The target was the bacteriophage CI repressor from Campylobacterales, possibly just one domain of it.

Target sequence: MLNMQSVVRRIKDVLIDEYKINVLDKNVAHELGLTATALSSQKSRDLIPYDALAMFCIRRKVSVNWLFFGVGNMEMDYAKKNL

The starting binder was an antibody Fv: VH: DVQLQESGPSLVKPSQTLSLTCSVTGDSVSSRGWSWIRKFPGNRLEYMGYVNKPGDIYYNPSLKSRISITRDTSKNQYYLDLNSVTTEDTATYYCANLHYGYWGQGTLVTVSA VL: DIVLTQSPATLSVTPGNSVSLSCRASQSVDDRLHWYQQKSHESPRLLIKYADERMSGIPSRFRGRGRGTRFRLSINSVETEDFGMYFCQQNYGSPATFGGGTKLEIK

A model of the two together, with the target as the first chain:
């Protein structure tokens, strides 16, 4: 089942290489266009901001299956065709 | 598969600079953040420093005056320089990406006269 | 620096028995506490990140829990391949730090 805490952690995995030491929840909220309070509520209530997540996947070229469920690769399977 | 490989001298004299290279295969050195970690005799681990994807650098304050981390995207490598070493710098040195769990095999560097 | 205190320093166990390893942080690290295994002559292996998320390929007998300052790693039914050093690591505060380790050894 889709779990917002796990989704937030996977978003942190996508962002960590651009931050200096760690990725905080406020950084995730900013990336998704949410307030820190809204993100905190969504994590605690397991509420899924589908539109924000879809836009994140498009911007970051991240697989929806990986972000939502942790299956497959983080990045979209773009480069397999060119051996 | 991402692989990391440390290379450099196994013996360094006190007061010299310890210089190590991490060669990265299976990923671009410019697409991830990369760390140096060392393990002392007695199994104590120390996080030495980190270079992130944009190139920002973070040093452990205990090493800040002596440490330098750089990278070379054309060679797909990143580097550790540790100046003014003493016998207390004897350790196994690892290059790593802690977040994804990628580690090199480690290289023992002994600092001895 | 955030100090991570691991206990016990050494844990002797007969294969088949279960164990629990402790990591205590000097201040809250939220869920930014990760567990590594290191066997003799090997590199550290990331077992669990974010306190409770097993890495791919890690057996289900490894379970982590905790938040804030107190964390535990449980190993149900220890196997002979599990012996070695276990470290906790935090990246909530700068610099990142490691615990002193727990040696898991055969009784």
């Amino acid at each position: 089942m889709l779990n917002m805490q796990s989704v937030v952690r996977r978003i942190k995995d996508v962002l960590i290489d651009e931050y200096k030491i760690n990725v905080l929840d406020k950084n995730v909220a900013h990336e998704l266009g949410l307030t820190a309070t809204a993100l905190s509520s969504q994590k605690s209530r397991d509420l899924i901001p589908y539109d924000a997540l879809a836009m994140f996947c498009i911007r970051r070229k991240v697989s929806v299956n990986w972000l939502f469920f942790g299956v497959g690769n983080m990045e979209m399977d773009y480069a397999k065709k060119n051996l | 598969d991402v692989q990391l490989q440390e290379s450099g001298p196994s013996l360094v004299k006190p007061s010299q600079t310890l210089s190590l290279t991490c060669s990265v295969t299976g990923d671009s050195v410019s697409s991830r953040g990369w760390s140096w970690i060392r393990k002392f005799p007695g199994n104590r681990l120390e996080y030495m420093g980190y270079v992130n994807k944009p190139g920002d650098i973070y040093y452990n304050p205990s090493l800040k005056s002596r440490i330098s981390i750089t990278r070379d995207t054309s060679k797909n490598q990143y580097y550790l320089d540790l100046n003014s070493v003493t016998t207390e710098d004897t350790a196994t040195y690892y290059c790593a990406n802690l977040h994804y769990g990628y580690w090199g095999q480690g290289t023992l560097v002994t600092v001895s006269a | 620096d955030i100090v991570l205190t691991q206990s016990p320093a050494t844990l002797s166990v007969t294969p088949g028995n279960s164990v629990s390893l402790s990591c205590r942080a000097s201040q809250s690290v939220d869920d930014r506490l990760h567990w590594y295994q290191q066997k003799s002559h090997e590199s550290p292996r990331l077992l669990i990140k974010y306190a409770d998320e097993r890495m791919s390929g890690i057996p289900s007998r490894f379970r982590g829990r905790g938040r804030g300052t107190r964390f535990r790693l449980s190993i149900n039914s220890v196997e002979t391949e599990d012996f070695g050093m276990y470290f906790c690591q935090q990246n909530y505060g700068s610099p990142a730090t490691f615990g002193g380790g727990t040696k898991l050894e055969i009784k």

The site took in a helical stretch carrying R9, K12, D13, I16, D17 and E18, the loop from Y19 to L24, and nearby residues such as M74 and E75. Target residues have no prefix here, while H: and L: mark the binder's heavy and light chains, each numbered sequentially. All structures and binding outcomes below were computed, not measured.

The first mutant combined H:Y100→V and L:Y50→R. H:Y100 had hydrogen-bonded to the D13 backbone and rested on M74, while L:Y50 had contacted R9 and hydrogen-bonded to D13. The predicted effect on binding, judged against the start, was neutral. Valine made no steady contact, and arginine formed a salt bridge with D13 but sat near the positive R9. Gains and losses may have cancelled, and the start remained the working design.

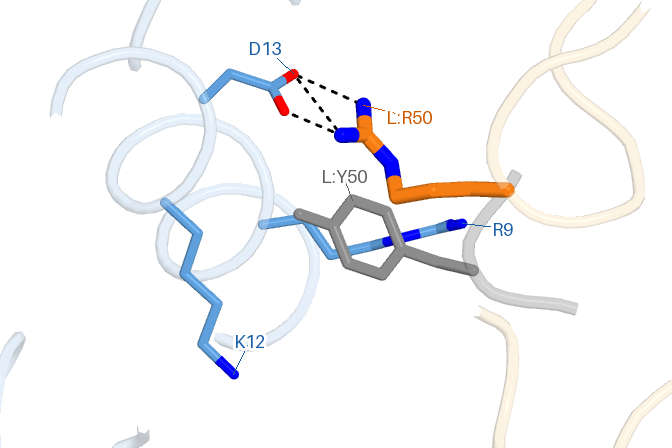
L:Y50→R beside R9, K12 and D13, with the old side chain gray, the new one orange and target residues blue. These views use one predicted model apiece and draw its polar contacts as dashes; the description keeps to bonds found in a majority of the models.

Next came H:K53→L and L:E53→V. The lysine had lain against D17, bonded backbone to backbone, and the glutamate had formed a salt bridge with R9. The binder ended up binding worse in the prediction. The model could not place it reliably, so contacts offered no explanation, although removing an acidic partner of R9 was a plausible cost.

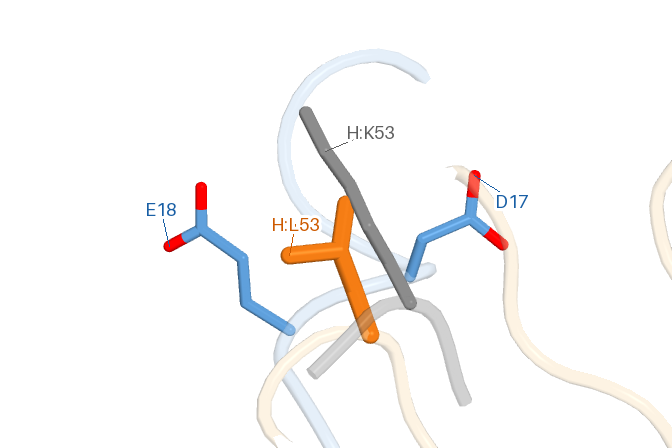
H:K53→L with D17 and E18.

H:Y58→N and H:Y100→R replaced two tyrosines, the first touching K20 and the second M74 and the D13 backbone. Carrying both, the binder was predicted to form a stronger interaction, and this mutant became the working design. H:N58 still touched K20, while H:R100 kept the backbone bond and traded M74 for a salt bridge with D17. A positive charge probably suited this acidic patch, though neither substitution was tested alone.

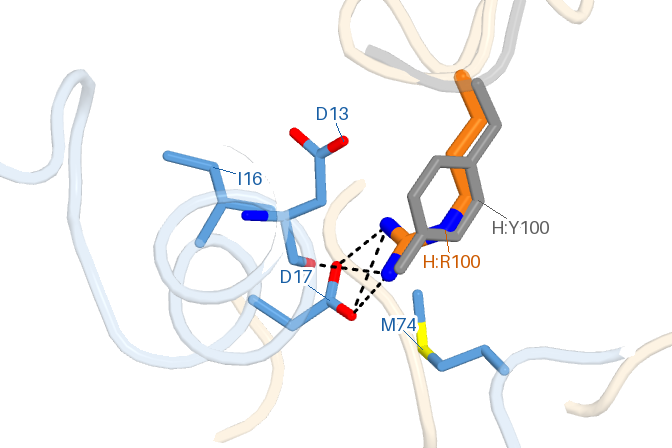
H:Y100→R among D13, I16, D17 and M74.

H:R32→F and H:G33→R changed an arginine that bridged to D17 and E75 and a glycine whose backbone bonded to D17. Their computed effect on binding was neutral, and they were not kept. The pose shifted, with H:F32 lying against D13, I16 and M74, and H:R33 pairing with D17. The relocated charge and new hydrophobic packing may have offset the losses, which included the hold of H:Y50 on I16 and K20.

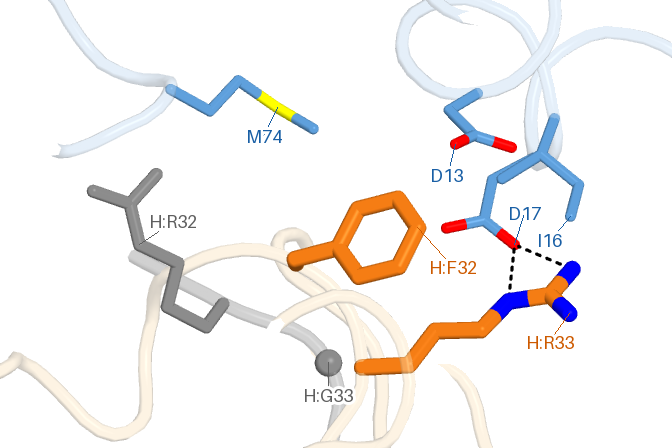
H:R32→F and H:G33→R near D13, I16, D17 and M74, with the old binder laid onto the new pose.

Another mutant paired H:G33→Q, at that same glycine, with H:R100→V, at the arginine engaging D13 and D17. Here the binder ended up with far worse predicted binding. Glutamine kept the D17 bond and reached the backbones of I16 and Y19, but valine had no lasting contact. Losing the H:R100 salt bridge was a likely cost, and the larger residue at H:33 may also have disturbed its neighbours.

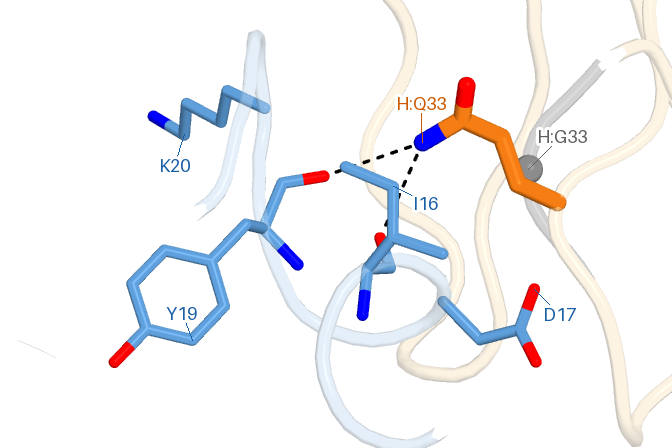
H:G33→Q with I16, D17, Y19 and K20.

H:R32→K and H:N52→R altered the partner of D17 and E75 and an asparagine bonded to the E18 and Y19 backbones. With these, the modelled interaction was far weaker than the working design's. Lysine touched D17 without either salt bridge. H:R52 still reached E18, but the backbone bonds from H:G33 and H:K53 to D17 vanished, suggesting that the long side chain spoiled a close fit.

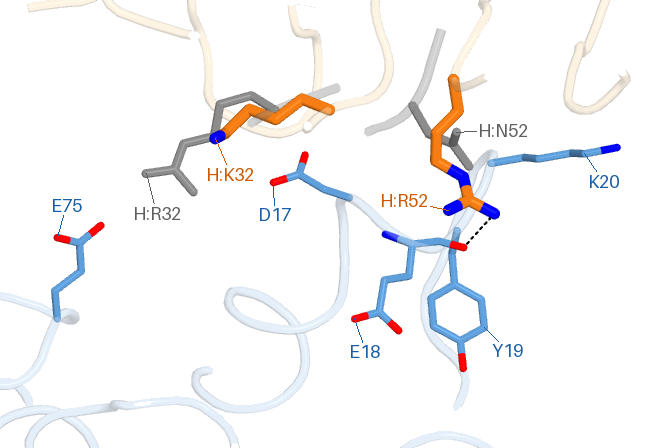
H:N52→R and H:R32→K with D17, E18, Y19, K20 and E75.

In the light chain, L:D52→R and L:N91→D replaced a salt-bridge partner of R9 and an asparagine hydrogen-bonded to I21 and N22. The predicted effect was a large reduction in binding. L:R52 found no stable partner, L:D91 kept only the N22 bond, and L:Y50 and L:E53 loosened their grip on R9. Reversing a charge beside R9 probably hurt, though the lost I21 bond could have contributed.

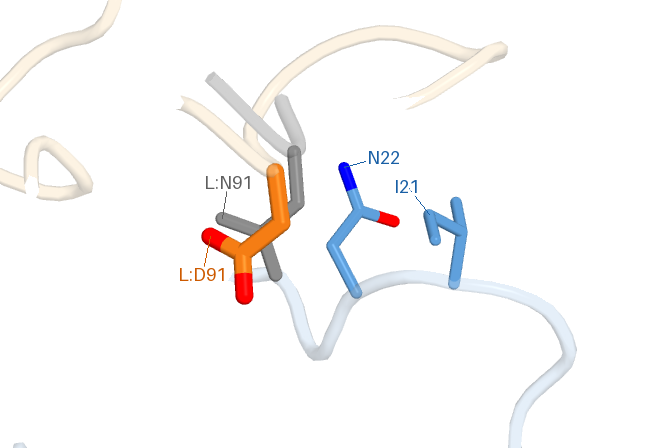
L:N91→D beside I21 and N22.

L:Y50→M and L:D52→Y changed the tyrosine that engaged R9 and D13 and the aspartate paired with R9. As for this pair, the binder was computed to bind worse. Both new residues touched R9 and hydrogen-bonded to it, but the L:52 salt bridge and the L:50 bond to D13 were gone. Neutral contacts with R9 apparently could not replace them.

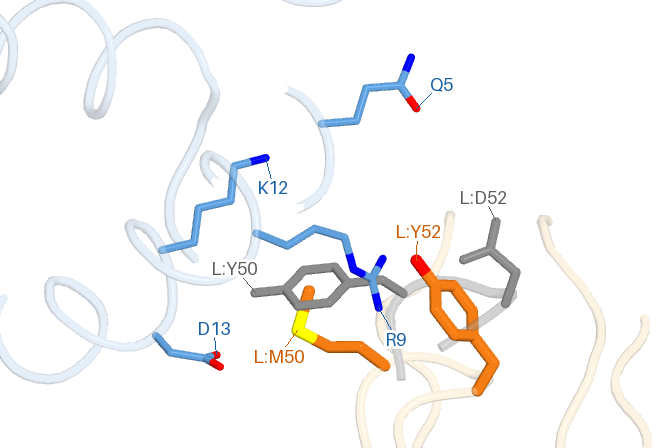
L:Y50→M and L:D52→Y with Q5, R9, K12 and D13.

H:G33→S and H:N52→Y revisited the glycine bonded to D17 and the asparagine bonded to the E18 and Y19 backbones. The mutant formed a weaker predicted interaction than the working design. Serine added a hydrogen bond to D17, but tyrosine merely leaned on D17, and H:R32 lost its salt bridge there. Crowding around this aspartate may have outweighed the added bond.

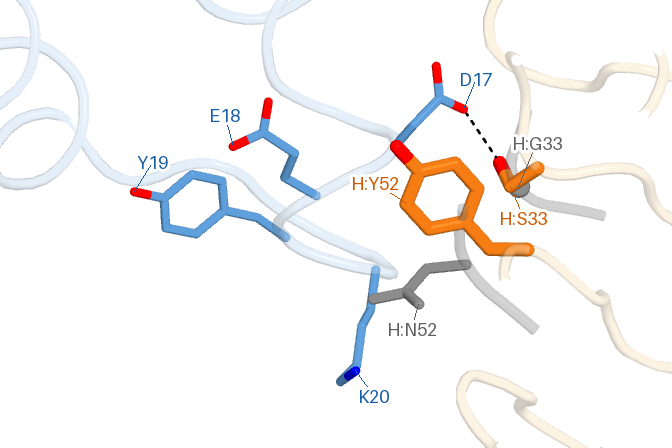
H:N52→Y and H:G33→S with D17, E18, Y19 and K20.

L:D52→L and L:Y92→F replaced the aspartate bridging to R9 and a tyrosine whose backbone bonded to N22. The effect, as modelled, was a steep reduction in binding. Phenylalanine preserved the N22 bond, whereas leucine made no steady contact and L:Y50 lost its backbone bond to R9. Leucine is close to aspartate in size, so the missing charge seemed the likelier cause.

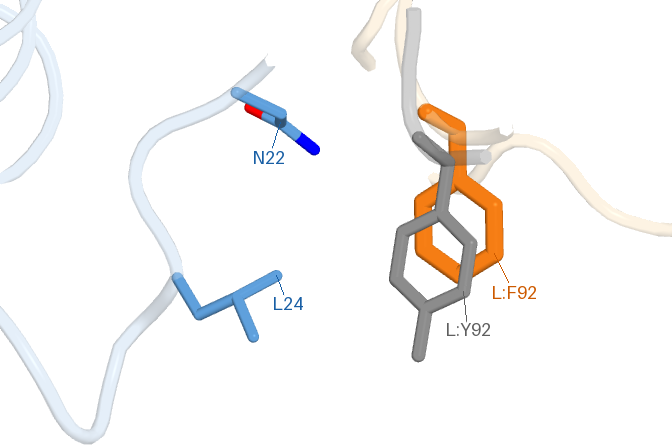
L:Y92→F beside N22 and L24.

L:Y50→N and L:Y92→L exchanged the tyrosine at R9 and D13, and the one at N22, for smaller residues. The binder ended up with poorer predicted binding. Asparagine only grazed R9 and D13, and leucine hardly reached N22 and L24. The shorter side chains probably left gaps at the interface.

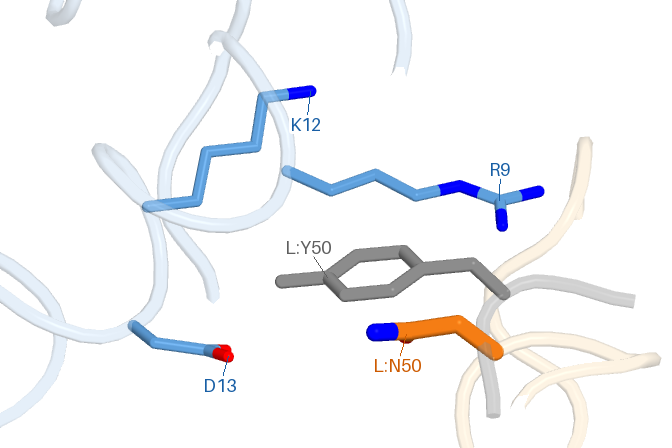
L:Y50→N with R9, K12 and D13.

H:P54→K came with L:R32→Q. The proline had rested on E18, and the arginine had touched N22 and bonded to the V23 backbone while sitting near K12. Carrying these, the binder formed a stronger predicted interaction and became the working design. Glutamine kept the V23 bond and hydrogen-bonded to K12, plausibly relieving repulsion between positive charges. H:K54 stayed against E18, and its neighbour H:K53 gained a salt bridge there, so either substitution could have helped.

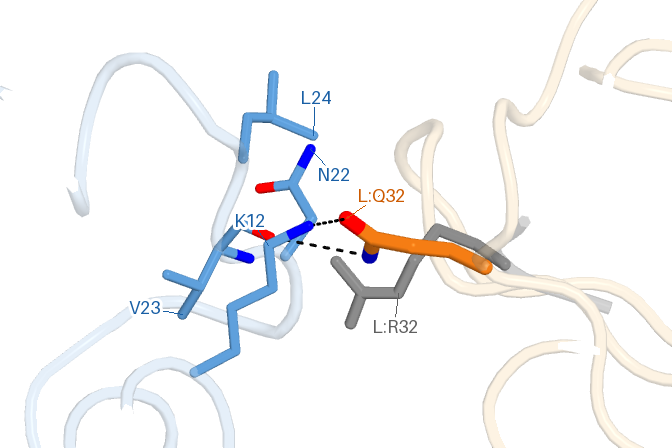
L:R32→Q among K12, N22, V23 and L24.

H:R32→K and H:K53→L then changed the arginine bridging to D17 and E75 and the lysine bridging to E18. Judged against the new working design, the computed effect was neutral. Those salt bridges disappeared, but both residues still touched D17, and leucine kept the backbone bond and the packing against E18. The bridges seemed dispensable here, which cast more suspicion on L:E53→V and H:N52→R in the earlier pairings.

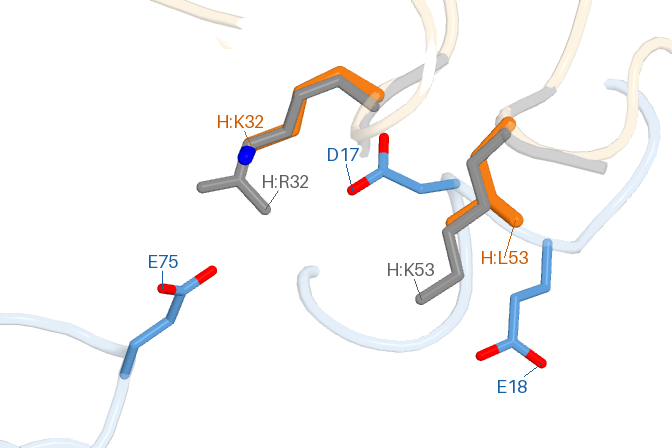
H:K53→L and H:R32→K with D17, E18 and E75.

H:N58→E and L:G93→L replaced an asparagine lying against K20 and I21 and a glycine that just brushed N22. The binder was predicted to bind about as well as before, so the working design stood. Glutamate added a bond to the I21 backbone, leucine remained marginal, and H:R100 lost its bond to D13, perhaps an even trade.

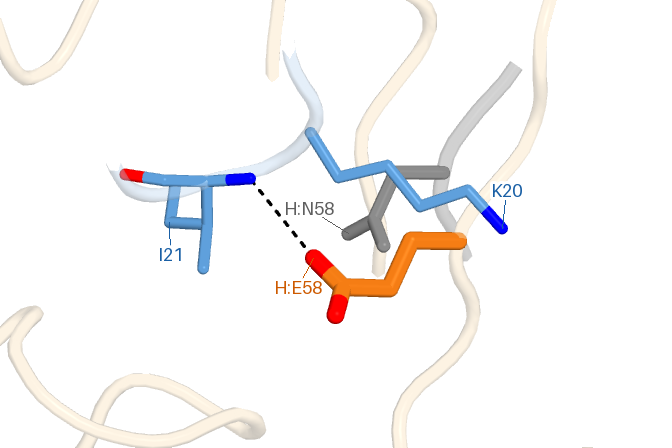
H:N58→E beside K20 and I21.

L:Y50→F and L:D52→Y altered the tyrosine that lay on R9 and K12 and bonded to D13, and the aspartate paired with R9. With both, the computed interaction was weaker than the working design's. Phenylalanine kept the packing without the hydrogen bonds, and L:Y52 offered R9 a hydrogen bond in place of a salt bridge. The lost hydroxyl, the lost charge or both probably mattered.

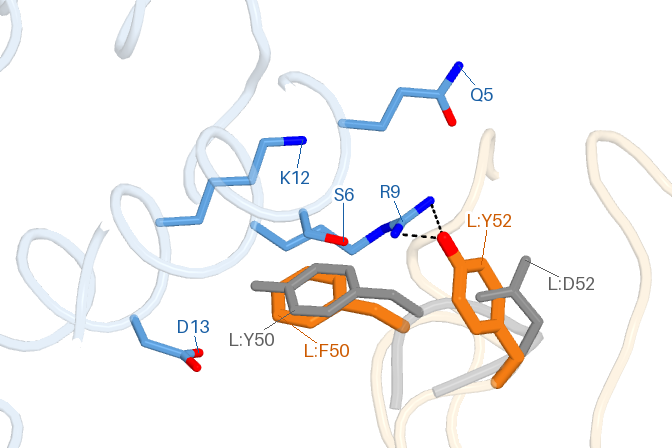
L:Y50→F and L:D52→Y with Q5, S6, R9, K12 and D13.

H:N52→Y and L:D31→N changed the asparagine bonded to the E18 backbone and another salt-bridge partner of R9. The expected effect on binding was a large reduction. Tyrosine spread across D17 to K20 without that backbone bond, neighbouring contacts with E18 and I21 fell away, and L:N31 scarcely met R9. Extra bulk at one position and lost charge at the other may have compounded.

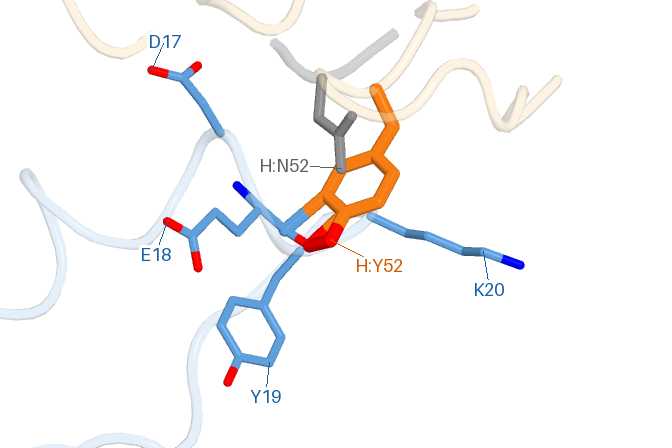
H:N52→Y with D17, E18, Y19 and K20.

H:K53→L was also paired with L:S94→N. The lysine had engaged D17 and E18, while the serine had only skimmed I21 and N22. The binder ended up with about the same predicted binding, and neither substitution was kept. Leucine lost the salt bridge but held the D17 backbone bond, and asparagine settled against I21. At H:53, the backbone again appeared to matter more than the charge.

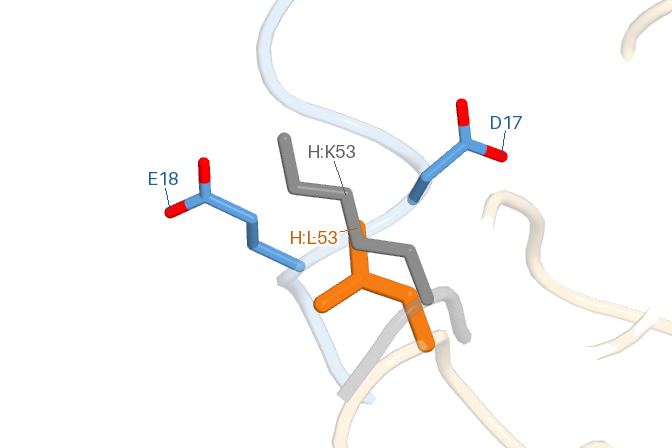
H:K53→L beside D17 and E18.

L:D31→K and L:Y92→W replaced an aspartate bridging to R9 and the tyrosine that bonded to N22 and rested on L24. Carrying them, the binder formed a far weaker predicted interaction. Lysine put a positive charge beside R9, tryptophan kept the N22 bond but left L24, and L:Q32 lost its bond to K12. Turning attraction into repulsion at R9 was probably a major cost.

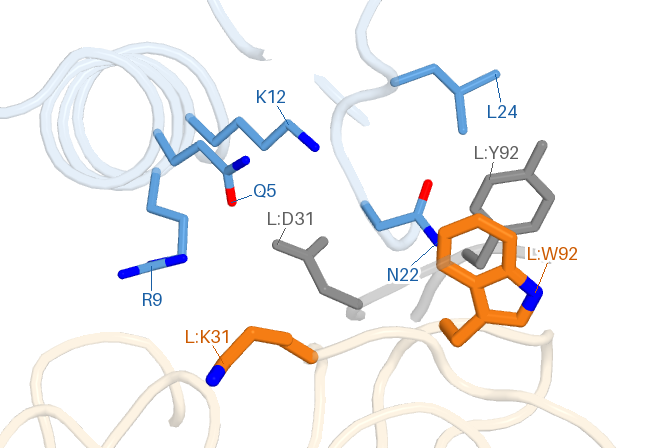
L:Y92→W and L:D31→K with Q5, R9, K12, N22 and L24.

The best design overall carried H:P54→K, H:Y58→N, H:Y100→R and L:R32→Q. It was predicted to bind far better than the start, with moderate confidence in the modelled interface.

Its sequence was: VH: DVQLQESGPSLVKPSQTLSLTCSVTGDSVSSRGWSWIRKFPGNRLEYMGYVNKKGDINYNPSLKSRISITRDTSKNQYYLDLNSVTTEDTATYYCANLHRGYWGQGTLVTVSA VL: DIVLTQSPATLSVTPGNSVSLSCRASQSVDDQLHWYQQKSHESPRLLIKYADERMSGIPSRFRGRGRGTRFRLSINSVETEDFGMYFCQQNYGSPATFGGGTKLEIK

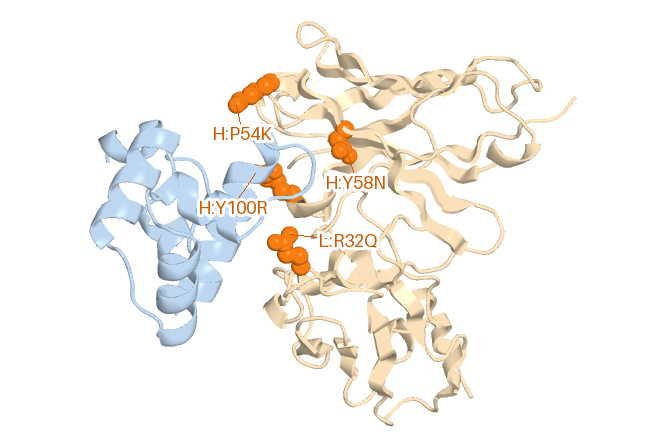
The whole final complex, with the target pale blue, the binder pale orange and side chains that differ from the start as orange spheres.

Because substitutions came in pairs, the lessons for single positions are inferences. The predictions most consistently favored an acidic cluster around R9, made of L:D31, L:D52 and L:E53, since every mutant that removed one of them fared worse. At L:50 they favored a side chain able to lie against R9 and bond to D13, as tyrosine did and arginine also managed. Near K12 and the V23 backbone they favored a neutral, polar residue such as L:Q32, while D13 and D17 were met by the positive L:K49 and H:R100.

Along D17 to Y19, the favored fit used backbone bonds from H:G33 and H:K53 and a compact hydrogen-bonding residue, H:N52. There was more latitude in the side chains at H:32, H:53, H:58, L:93 and L:94. The predictions argued against bulky residues at H:52, against losing the link from L:50 to D13, and above all against neutralizing or reversing the negative charges around R9.